Let us begin with a tyrosine. It sits on a loop of our target, a Kazal-like domain-containing protein from Linum, and both chains of our antibody Fv gather around it. Every structure here is computed, and each effect on binding comes from a calculated assessment of the interface, not an experiment.

Here is the target: MALGISLWVLHSKVEAGDICKGISKPDPESCPIYCLITDPVCGADGYTYWCGCVEAMCAETQVVRSGQC

And here is the starting binder: VH: EVQLLESGGGLVQPGGSLRLSCAASGFTSDDNYSMWVRQAPGKGLEWVSSISYDGSSIFYADTVKGRFTISRDNSKNTLYLQMNSLRAEDTAVYYCARDDNVGNELEAYWGQGTLVTVSS VL: QSALTQPASVSGSPGQSITISCTGTSSGVGRLNFVSWYQQHPGKAPKLMIYDVSKRPSGVSNRFSGSKSGNTASLTISGLQAEDEADYYCSSSTSDTPAVFGTGTKVTVL

Co-folded model of the target and the binder:
Amino acid sequence: MALGISLWVLHSKVEAGDICKGISKPDPESCPIYCLITDPVCGADGYTYWCGCVEAMCAETQVVRSGQC
Amino acid sequence: EVQLLESGGGLVQPGGSLRLSCAASGFTSDDNYSMWVRQAPGKGLEWVSSISYDGSSIFYADTVKGRFTISRDNSKNTLYLQMNSLRAEDTAVYYCARDDNVGNELEAYWGQGTLVTVSS
Amino acid sequence: QSALTQPASVSGSPGQSITISCTGTSSGVGRLNFVSWYQQHPGKAPKLMIYDVSKRPSGVSNRFSGSKSGNTASLTISGLQAEDEADYYCSSSTSDTPAVFGTGTKVTVL
Repeated sequence: MALGISLWVLHSKVEAGDICKGISKPDPESCPIYCLITDPVCGADGYTYWCGCVEAMCAETQVVRSGQC
Repeated sequence: EVQLLESGGGLVQPGGSLRLSCAASGFTSDDNYSMWVRQAPGKGLEWVSSISYDGSSIFYADTVKGRFTISRDNSKNTLYLQMNSLRAEDTAVYYCARDDNVGNELEAYWGQGTLVTVSS
Repeated sequence: QSALTQPASVSGSPGQSITISCTGTSSGVGRLNFVSWYQQHPGKAPKLMIYDVSKRPSGVSNRFSGSKSGNTASLTISGLQAEDEADYYCSSSTSDTPAVFGTGTKVTVL
């Protein structure tokens, strides 16, 4: 059916720009974040956050890609 | 009290498969990251695989890539390791472990381990 | 195979201090900005003793301390006691390997 433009198309456009989608902001009292198991991401501030999206969220910076800077 | 309990280990022939489970109890919310770490008899610790809380980041050691699959079911608080094409060198005690940040301190949780023996 | 290098064994008498080294490479595995230490008694799971180079989790004695200089991290056990006899592992990471363990050190209390 040609009317099959679906929610998945909208979700795809939204998801393309958000590496940390689905990850809840940490409780401020748990900041800073430490980790034993790393998952590096690169912040817009140019720093690598080795503990992943939650560490970057504690630093209040946007993640611009997976992996180190 | 949080406890991690591994299960699913046993004796298997080379080329066989096993599925390990790591059930969490006393913990009602999500963790940050979970991993499987193995230890061959008389040997050191070797990281095997890790998975993020939401499953979006998954890593494998080169020695298991393509043969092992890590997964989690957050509705059951259970971590899994599907092990295929097993080899003698996979013989080890397998631990699950995870970390959690509580009030700006890091806590680590480890299970007691489950033994996998791969032998003819 | 990327591993952090530790001495195979270290020994000391009760009451002494001992130090265990953990060395990565400047260009390889374990650039040591991010180091943890585990204690493992025979037949038991590892226990976290130190994280983030020098921080102690709740419940870990202040006799255990961690430090780093260059590509070498150190775990120091002061006031050595019989229950400190165990295997000790350092751990760090690279961008491709979320957790890399050291080769392990057996501590013997004489």

Numbering runs sequentially along each chain, without an antibody scheme. Our tyrosine is target Tyr34, and its loop continues through Cys35, Leu36, Ile37, Thr38 and Asp39. At each step, a script makes replacements in the baseline, the best design so far, and only an improvement is carried forward.

## Step 1: Methionine and a framework tyrosine

We start with heavy-chain Met35Val and light-chain Tyr51Trp. The CDR-H1 methionine rests against target Ile37, the framework tyrosine against target Tyr34. We assess the variant, and the predicted verdict is strongly detrimental, so the baseline stands. No reliable bound arrangement emerges. Valine may fall short, or tryptophan may crowd its neighbours, but we cannot separate the two.

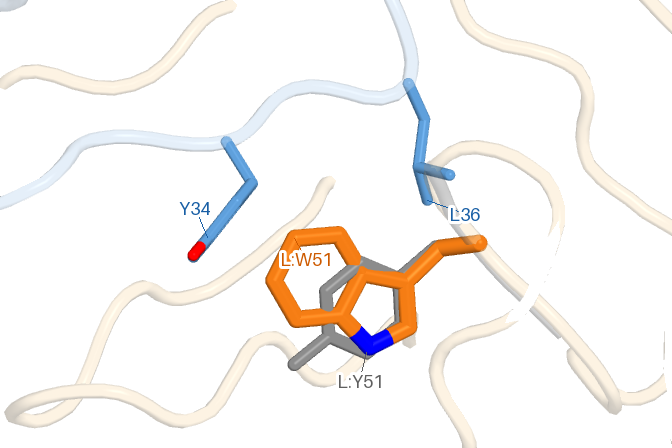
Light-chain Tyr51Trp is overlaid on the baseline pose, with the old side chain gray, the new one orange, and target Tyr34 and Leu36 blue. Each close-up shows one of several predicted models, with close polar atoms joined by dashes; the text follows the consensus of the predictions, so the two can differ.

## Step 2: A glutamate in CDR-H3

Next comes heavy-chain Glu107Ser, at a position with no stable target contact. Introduced into the binder, it leaves predicted affinity roughly conserved, and we keep the baseline. Serine makes no lasting contact either, which probably explains why removing the charge matters so little.

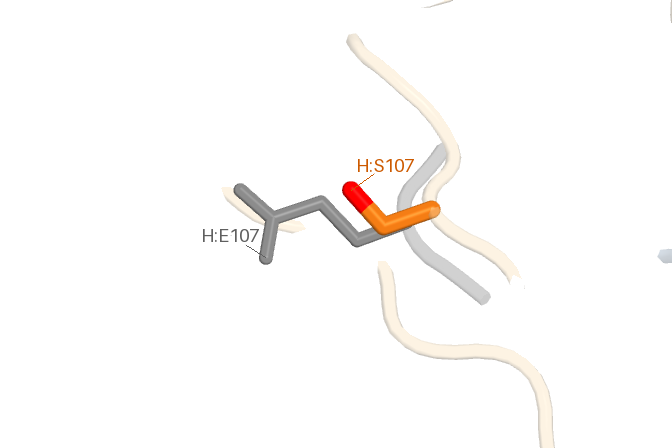
Heavy-chain Glu107Ser appears with no target residue near enough to draw.

## Step 3: Tyrosines in both CDR3 loops

Now take heavy-chain Leu106Tyr with light-chain Ser93Tyr. The leucine lies along target Tyr34, Cys35 and Leu36, while the serine meets target Thr38. Under these replacements, computed affinity moves sharply downward, and both are discarded. The binder's placement becomes uncertain; perhaps one or both positions lack room for a ring.

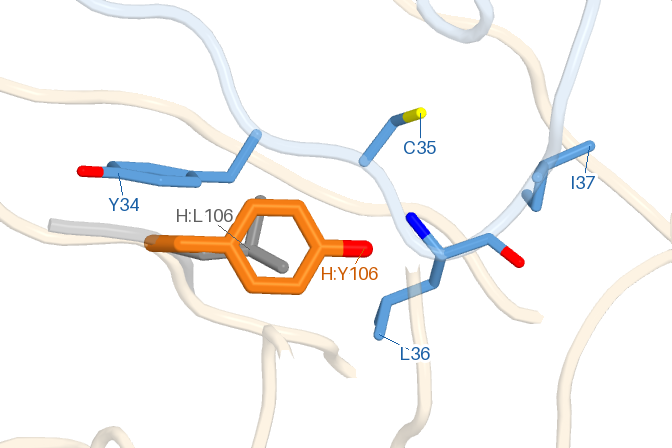
Heavy-chain Leu106Tyr is overlaid on the baseline pose beside target Tyr34 through Ile37.

## Step 4: Arginine in CDR-H3

Heavy-chain Asn101Arg changes a residue that touches target Ile33 and hydrogen-bonds to the backbone of target Tyr34. This replacement is expected to lower affinity, so asparagine stays. We get no dependable pose, but a short amide plausibly suits this backbone better than a long, charged side chain.

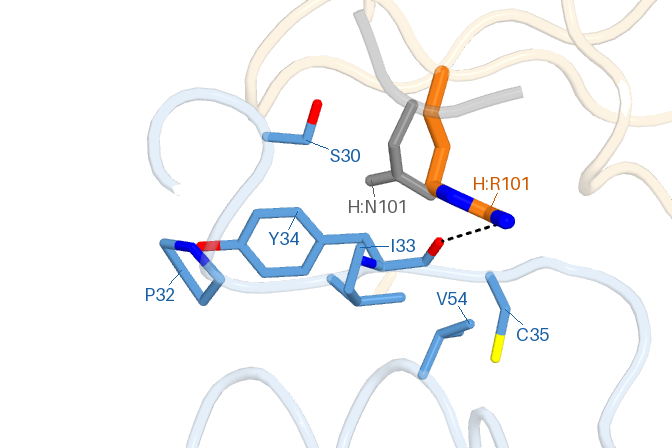
Heavy-chain Asn101Arg is shown with target residues including Ile33, Tyr34 and Cys35.

## Step 5: A light-chain pair

Consider light-chain Lys55Glu and Ser93Leu. The CDR-L2 lysine leans on target Tyr34, and the serine on target Thr38. The computed verdict is detrimental, and we keep neither. The new contacts cannot be read with confidence, so either the reversed charge or the added bulk could be responsible.

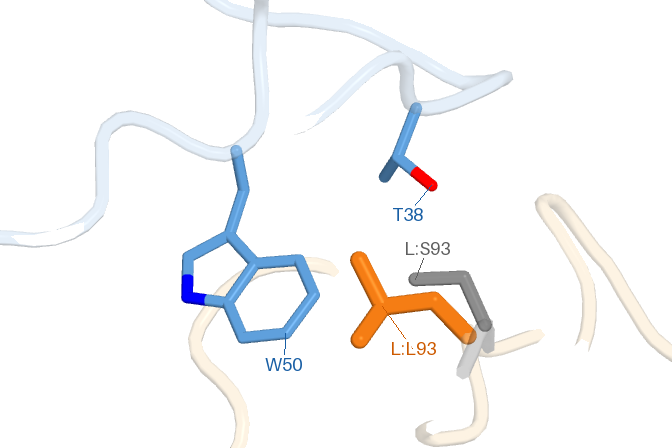
Light-chain Ser93Leu is shown with target Thr38 and Trp50.

## Step 6: Heavy-chain serines

Here we pair heavy-chain Ser34Ile and Ser57Tyr. The first serine grazes target Ile37; the second, in CDR-H2, hydrogen-bonds to target Asp39. Together the replacements compromise predicted affinity, and both serines stay. The model settles on no clear pose. Tyrosine carries its hydroxyl much farther out and might miss the aspartate, although isoleucine could also interfere.

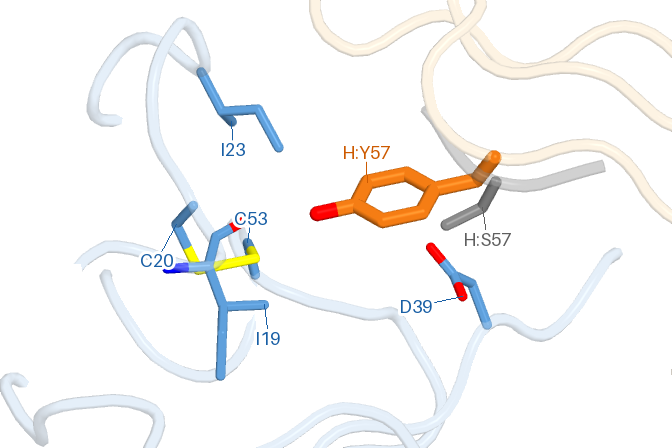
Heavy-chain Ser57Tyr is overlaid on the baseline pose near target Ile19, Ile23 and Asp39.

## Step 7: An alanine in CDR-L3

Light-chain Ala99Val enlarges a residue that only brushes target Leu36. Under this replacement, modelled affinity moves upward, and valine joins the baseline. It now packs against target Ile37, while light-chain Pro98 loses its packing and its backbone-to-backbone hydrogen bond with target Thr38. The added hydrophobic contact apparently outweighs those losses.

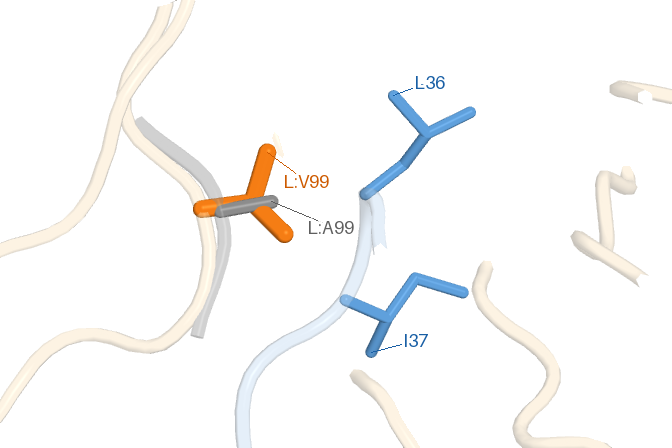
Light-chain Ala99Val is shown with target Leu36 and Ile37.

## Step 8: One ring for another

With heavy-chain Tyr33His, we change a CDR-H1 ring that covers target Ile37 and Asp39 and hydrogen-bonds to the latter. The replacement is expected to leave affinity about intact, so the baseline keeps tyrosine. Histidine reproduces the packing and the bond, suggesting that a smaller side chain is enough here.

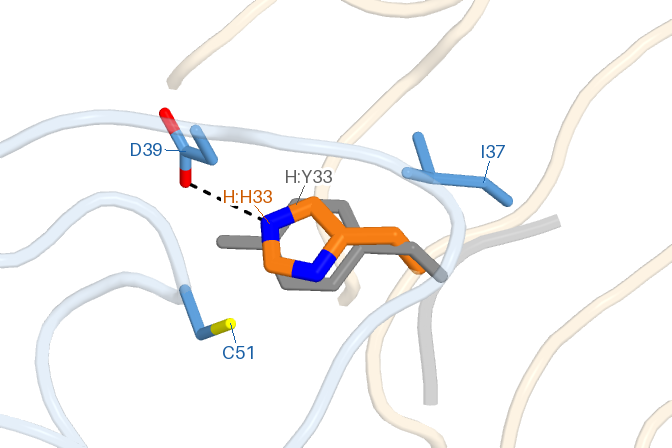
Heavy-chain Tyr33His is shown with target Ile37, Asp39 and Cys51.

## Step 9: Around target Leu36

Now heavy-chain Leu106Tyr comes with light-chain Ser36Tyr. The leucine spans target Tyr34 through Leu36, and the CDR-L1 serine just reaches target Leu36. Our predicted verdict is severely detrimental, and we drop both. No trustworthy pose remains. Both variants containing Leu106Tyr fare badly, which hints at crowding, though each also carries another new tyrosine.

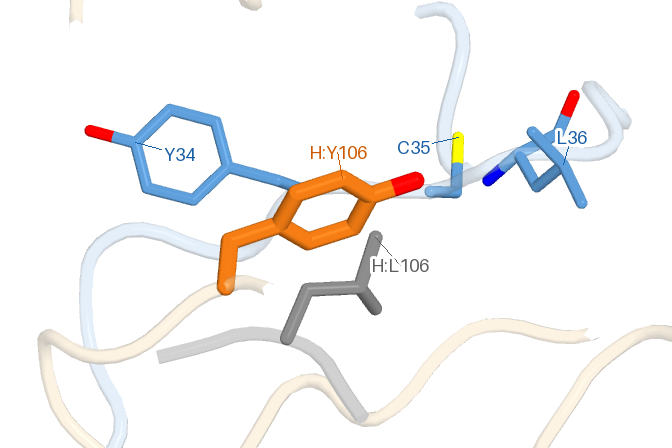
Heavy-chain Leu106Tyr is shown with target Tyr34, Cys35 and Leu36.

## Step 10: An isoleucine in each chain

We turn to heavy-chain Ala97Ile and light-chain Tyr51Ile. The alanine skims target Ile37, and the tyrosine meets target Tyr34. Introduced together, they give a weaker computed affinity and are set aside. Heavy-chain Ile97 finds no steady partner on the target, while light-chain Ile51 still touches Tyr34. An aromatic neighbour may suit that ring better, but the contacts do not settle it.

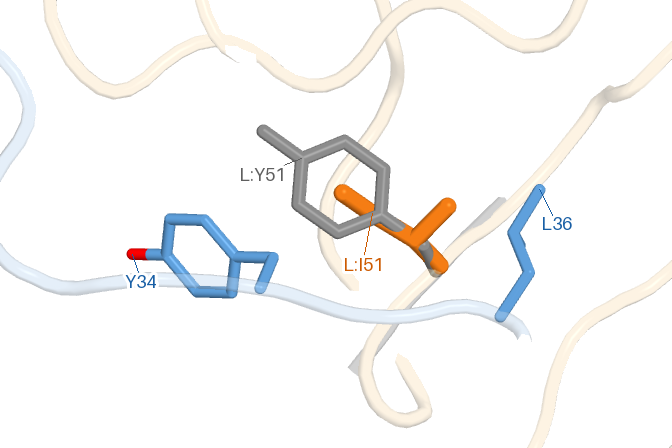
Light-chain Tyr51Ile is shown with target Tyr34 and Leu36.

## Step 11: An acid and an aromatic

Next are heavy-chain Ser34Asp and Asn101Phe. The serine lies at the edge of target Ile37; the asparagine engages target Ile33 and the Tyr34 backbone. Under this pair, predicted affinity falls steeply, and the baseline holds. The bound geometry is unresolved. Phenylalanine's side chain cannot supply the amide's hydrogen bond, and a charge near isoleucine may be costly too.

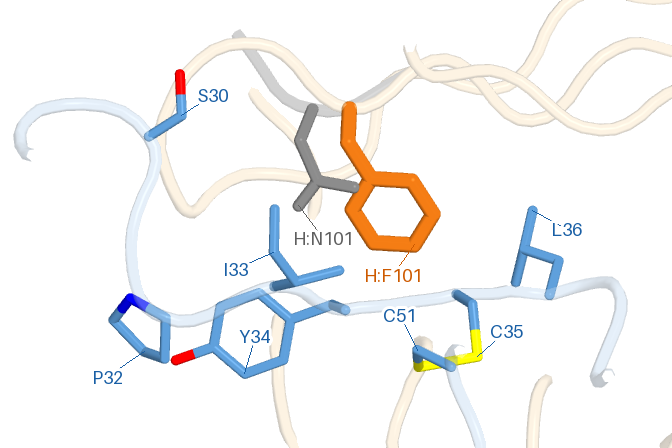
Heavy-chain Asn101Phe is overlaid on the baseline pose near target Ile33, Tyr34 and Cys35.

## Step 12: The acids of CDR-H3

Look now at heavy-chain Asp99Gln with Glu107Ser. The aspartate touches target Leu36 and bonds to its backbone; the glutamate has no regular contact. The pair is expected to raise affinity, and both enter the baseline.

Glutamine packs against target Cys35 and hydrogen-bonds to the backbones of Leu36 and Ile37, while serine remains unengaged. Light-chain Pro98 also recovers its backbone-to-backbone bond with target Thr38. Fuller backbone bonding may explain the gain. Glu107Ser alone does little in step 2, but we have not isolated glutamine, so the credit stays with the pair.

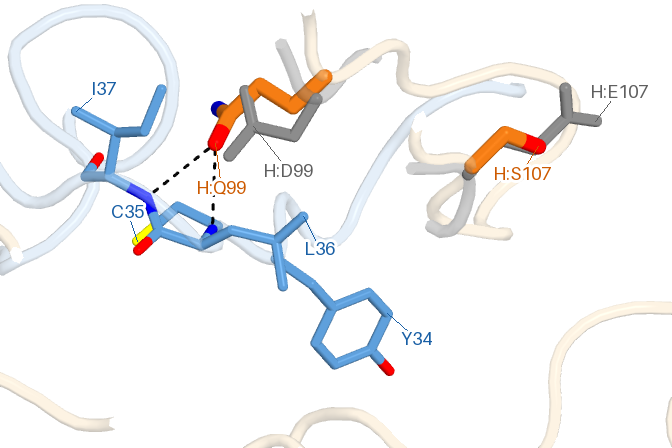
Heavy-chain Asp99Gln and Glu107Ser are shown with target Tyr34 through Ile37.

## Step 13: Tyrosine and proline

Heavy-chain Tyr33Arg arrives with light-chain Pro98Thr. The tyrosine contacts target Ile37 and Asp39, and the proline's backbone bonds to target Thr38. The modelled verdict is detrimental, so neither is retained.

Arginine keeps the packing and bonds to the backbones of target Ile37 and Cys51 instead of to Asp39. Threonine hardly reaches Thr38, and heavy-chain Asn101 loses its packing against target Ile33. Proline's rigidity may be what positions CDR-L3, though arginine could share the blame.

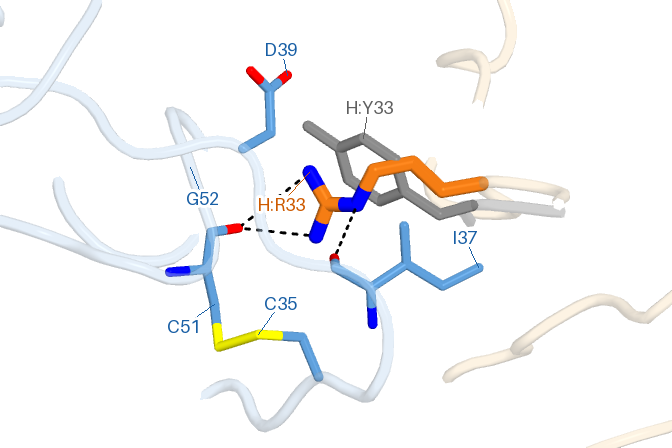
Heavy-chain Tyr33Arg is shown with target residues including Ile37, Asp39 and Cys51.

## Step 14: Close chemical relatives

Now try heavy-chain Asn101Asp and light-chain Phe34Tyr. The asparagine holds target Ile33 and the Tyr34 backbone; the CDR-L1 phenylalanine currently meets target Thr38. In the binder, these replacements leave predicted affinity badly compromised, and we discard them.

Aspartate keeps the backbone bond but loses Ile33, and the new tyrosine packs against target Cys35 instead. The shapes change little, so the cost may come from taking a new charge or hydroxyl out of water.

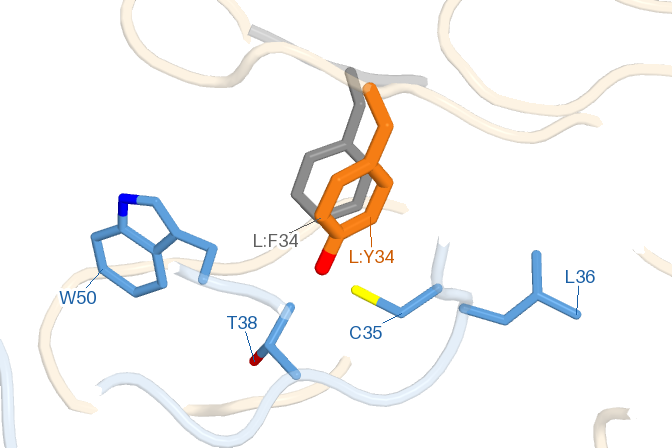
Light-chain Phe34Tyr is shown with target Cys35, Leu36, Thr38 and Trp50.

## Step 15: A leucine in each chain

Here are heavy-chain Leu106Gln and light-chain Leu32Ile. The first leucine covers target Tyr34 through Leu36, the second target Trp50. Under the pair, computed affinity moves far downward, and both leucines remain.

Glutamine touches target Tyr34 and Cys35 and bonds to the Tyr34 backbone, but gives up Leu36. Heavy-chain Asn101 loses its hold on target Ile33 and Tyr34, and the new isoleucine leaves Trp50. Fresh packing elsewhere, on target Ser30, Leu36 and Thr38, does not compensate. Possibly glutamine competes with Asn101 for the same backbone.

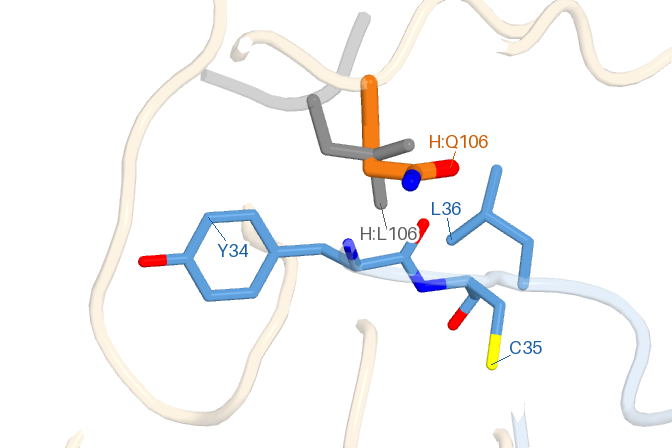
Heavy-chain Leu106Gln is shown with target Tyr34, Cys35 and Leu36.

## Step 16: CDR-H1 and CDR-H2

We combine heavy-chain Tyr33Leu and Asp54Asn. The tyrosine packs against target Ile37 and Asp39, bonding to the latter, while the aspartate grazes target Lys21, Gly22 and Ile23. These replacements are expected to raise affinity, and both are carried forward.

Leucine preserves the packing without the hydrogen bond. Asparagine bonds to the backbones of target Ile19 and Lys21 and rests on Ile23. Further bonds link heavy-chain Ser56 to the target Ile19 backbone, and the heavy-chain Gly103 backbone to target Ser30. An amide can donate hydrogen bonds where a carboxylate cannot, which may help here, although neither replacement is tested alone.

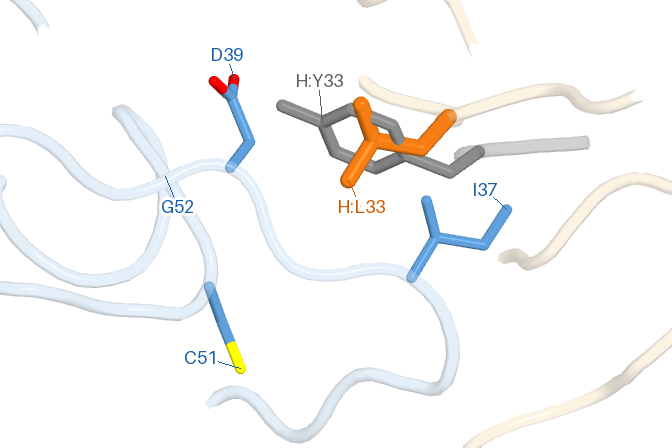
Heavy-chain Tyr33Leu is shown with target Ile37, Asp39, Cys51 and Gly52.

## Step 17: Glutamine and glycine

Heavy-chain Gln99Asp restores the original residue, alongside light-chain Gly30Val. The glutamine touches target Cys35 and Ile37 and bonds to the Leu36 and Ile37 backbones; the glycine has no consistent contact. The predicted verdict is essentially inconsequential, so the baseline is unchanged.

Aspartate bonds to the same backbones and packs against Leu36. Valine stays unengaged, and light-chain Phe34 loses target Thr38. In this setting, reaching the backbone seems to matter more than the choice of amide or acid.

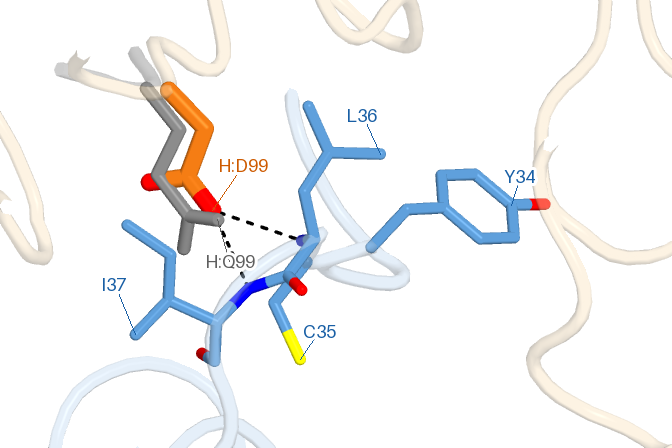
Heavy-chain Gln99Asp is shown with target Tyr34 through Ile37.

## Step 18: Glutamine to arginine

Heavy-chain Gln99Arg replaces that same glutamine, with its bonds to target Leu36 and Ile37. Introduced alone, it gives a greatly reduced predicted affinity, and glutamine stays. Arginine bonds to the target Tyr34 backbone instead, while heavy-chain Asn101 loses both Ile33 and Tyr34. The longer side chain probably overshoots and displaces its neighbour.

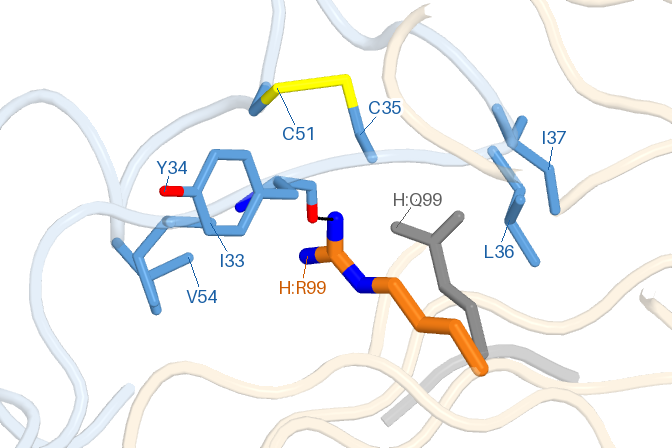
Heavy-chain Gln99Arg is shown with target residues including Ile33 through Ile37.

## What this target wants

Our best design is the one from step 16, with predicted binding far better than at the start. It carries heavy-chain Tyr33Leu, Asp54Asn, Asp99Gln and Glu107Ser, plus light-chain Ala99Val.

Here is its sequence: VH: EVQLLESGGGLVQPGGSLRLSCAASGFTSDDNLSMWVRQAPGKGLEWVSSISYNGSSIFYADTVKGRFTISRDNSKNTLYLQMNSLRAEDTAVYYCARQDNVGNELSAYWGQGTLVTVSS VL: QSALTQPASVSGSPGQSITISCTGTSSGVGRLNFVSWYQQHPGKAPKLMIYDVSKRPSGVSNRFSGSKSGNTASLTISGLQAEDEADYYCSSSTSDTPVVFGTGTKVTVL

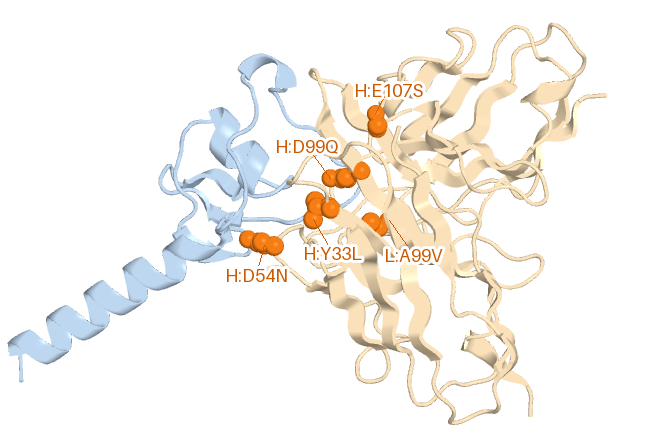
The final complex shows the target in pale blue, the binder in pale orange, and side chains changed from the start as orange spheres.

The predictions favor moderately sized hydrophobic side chains around target Leu36 and Ile37: heavy-chain Leu33, Met35 and Leu106, with light-chain Leu48 and Val99. Around target Tyr34, they favor keeping light-chain Tyr51, Asp52 and Lys55, and at target Thr38, light-chain Phe34, a small Ser93 and a rigid Pro98.

They also favor polar groups of the length needed to reach the target's backbone: heavy-chain Asn101 for Tyr34, Gln99 or aspartate for Leu36 and Ile37, and Asn54 for Ile19 and Lys21. Heavy-chain Ser57 supplies a short hydroxyl for target Asp39.

What should we avoid? The clearest predicted penalties are for arginine at heavy-chain 99 or 101. With less certainty, because those replacements come in pairs, the predictions also discourage bulky substitutes for the interface serines, and either a ring or an amide in place of heavy-chain Leu106.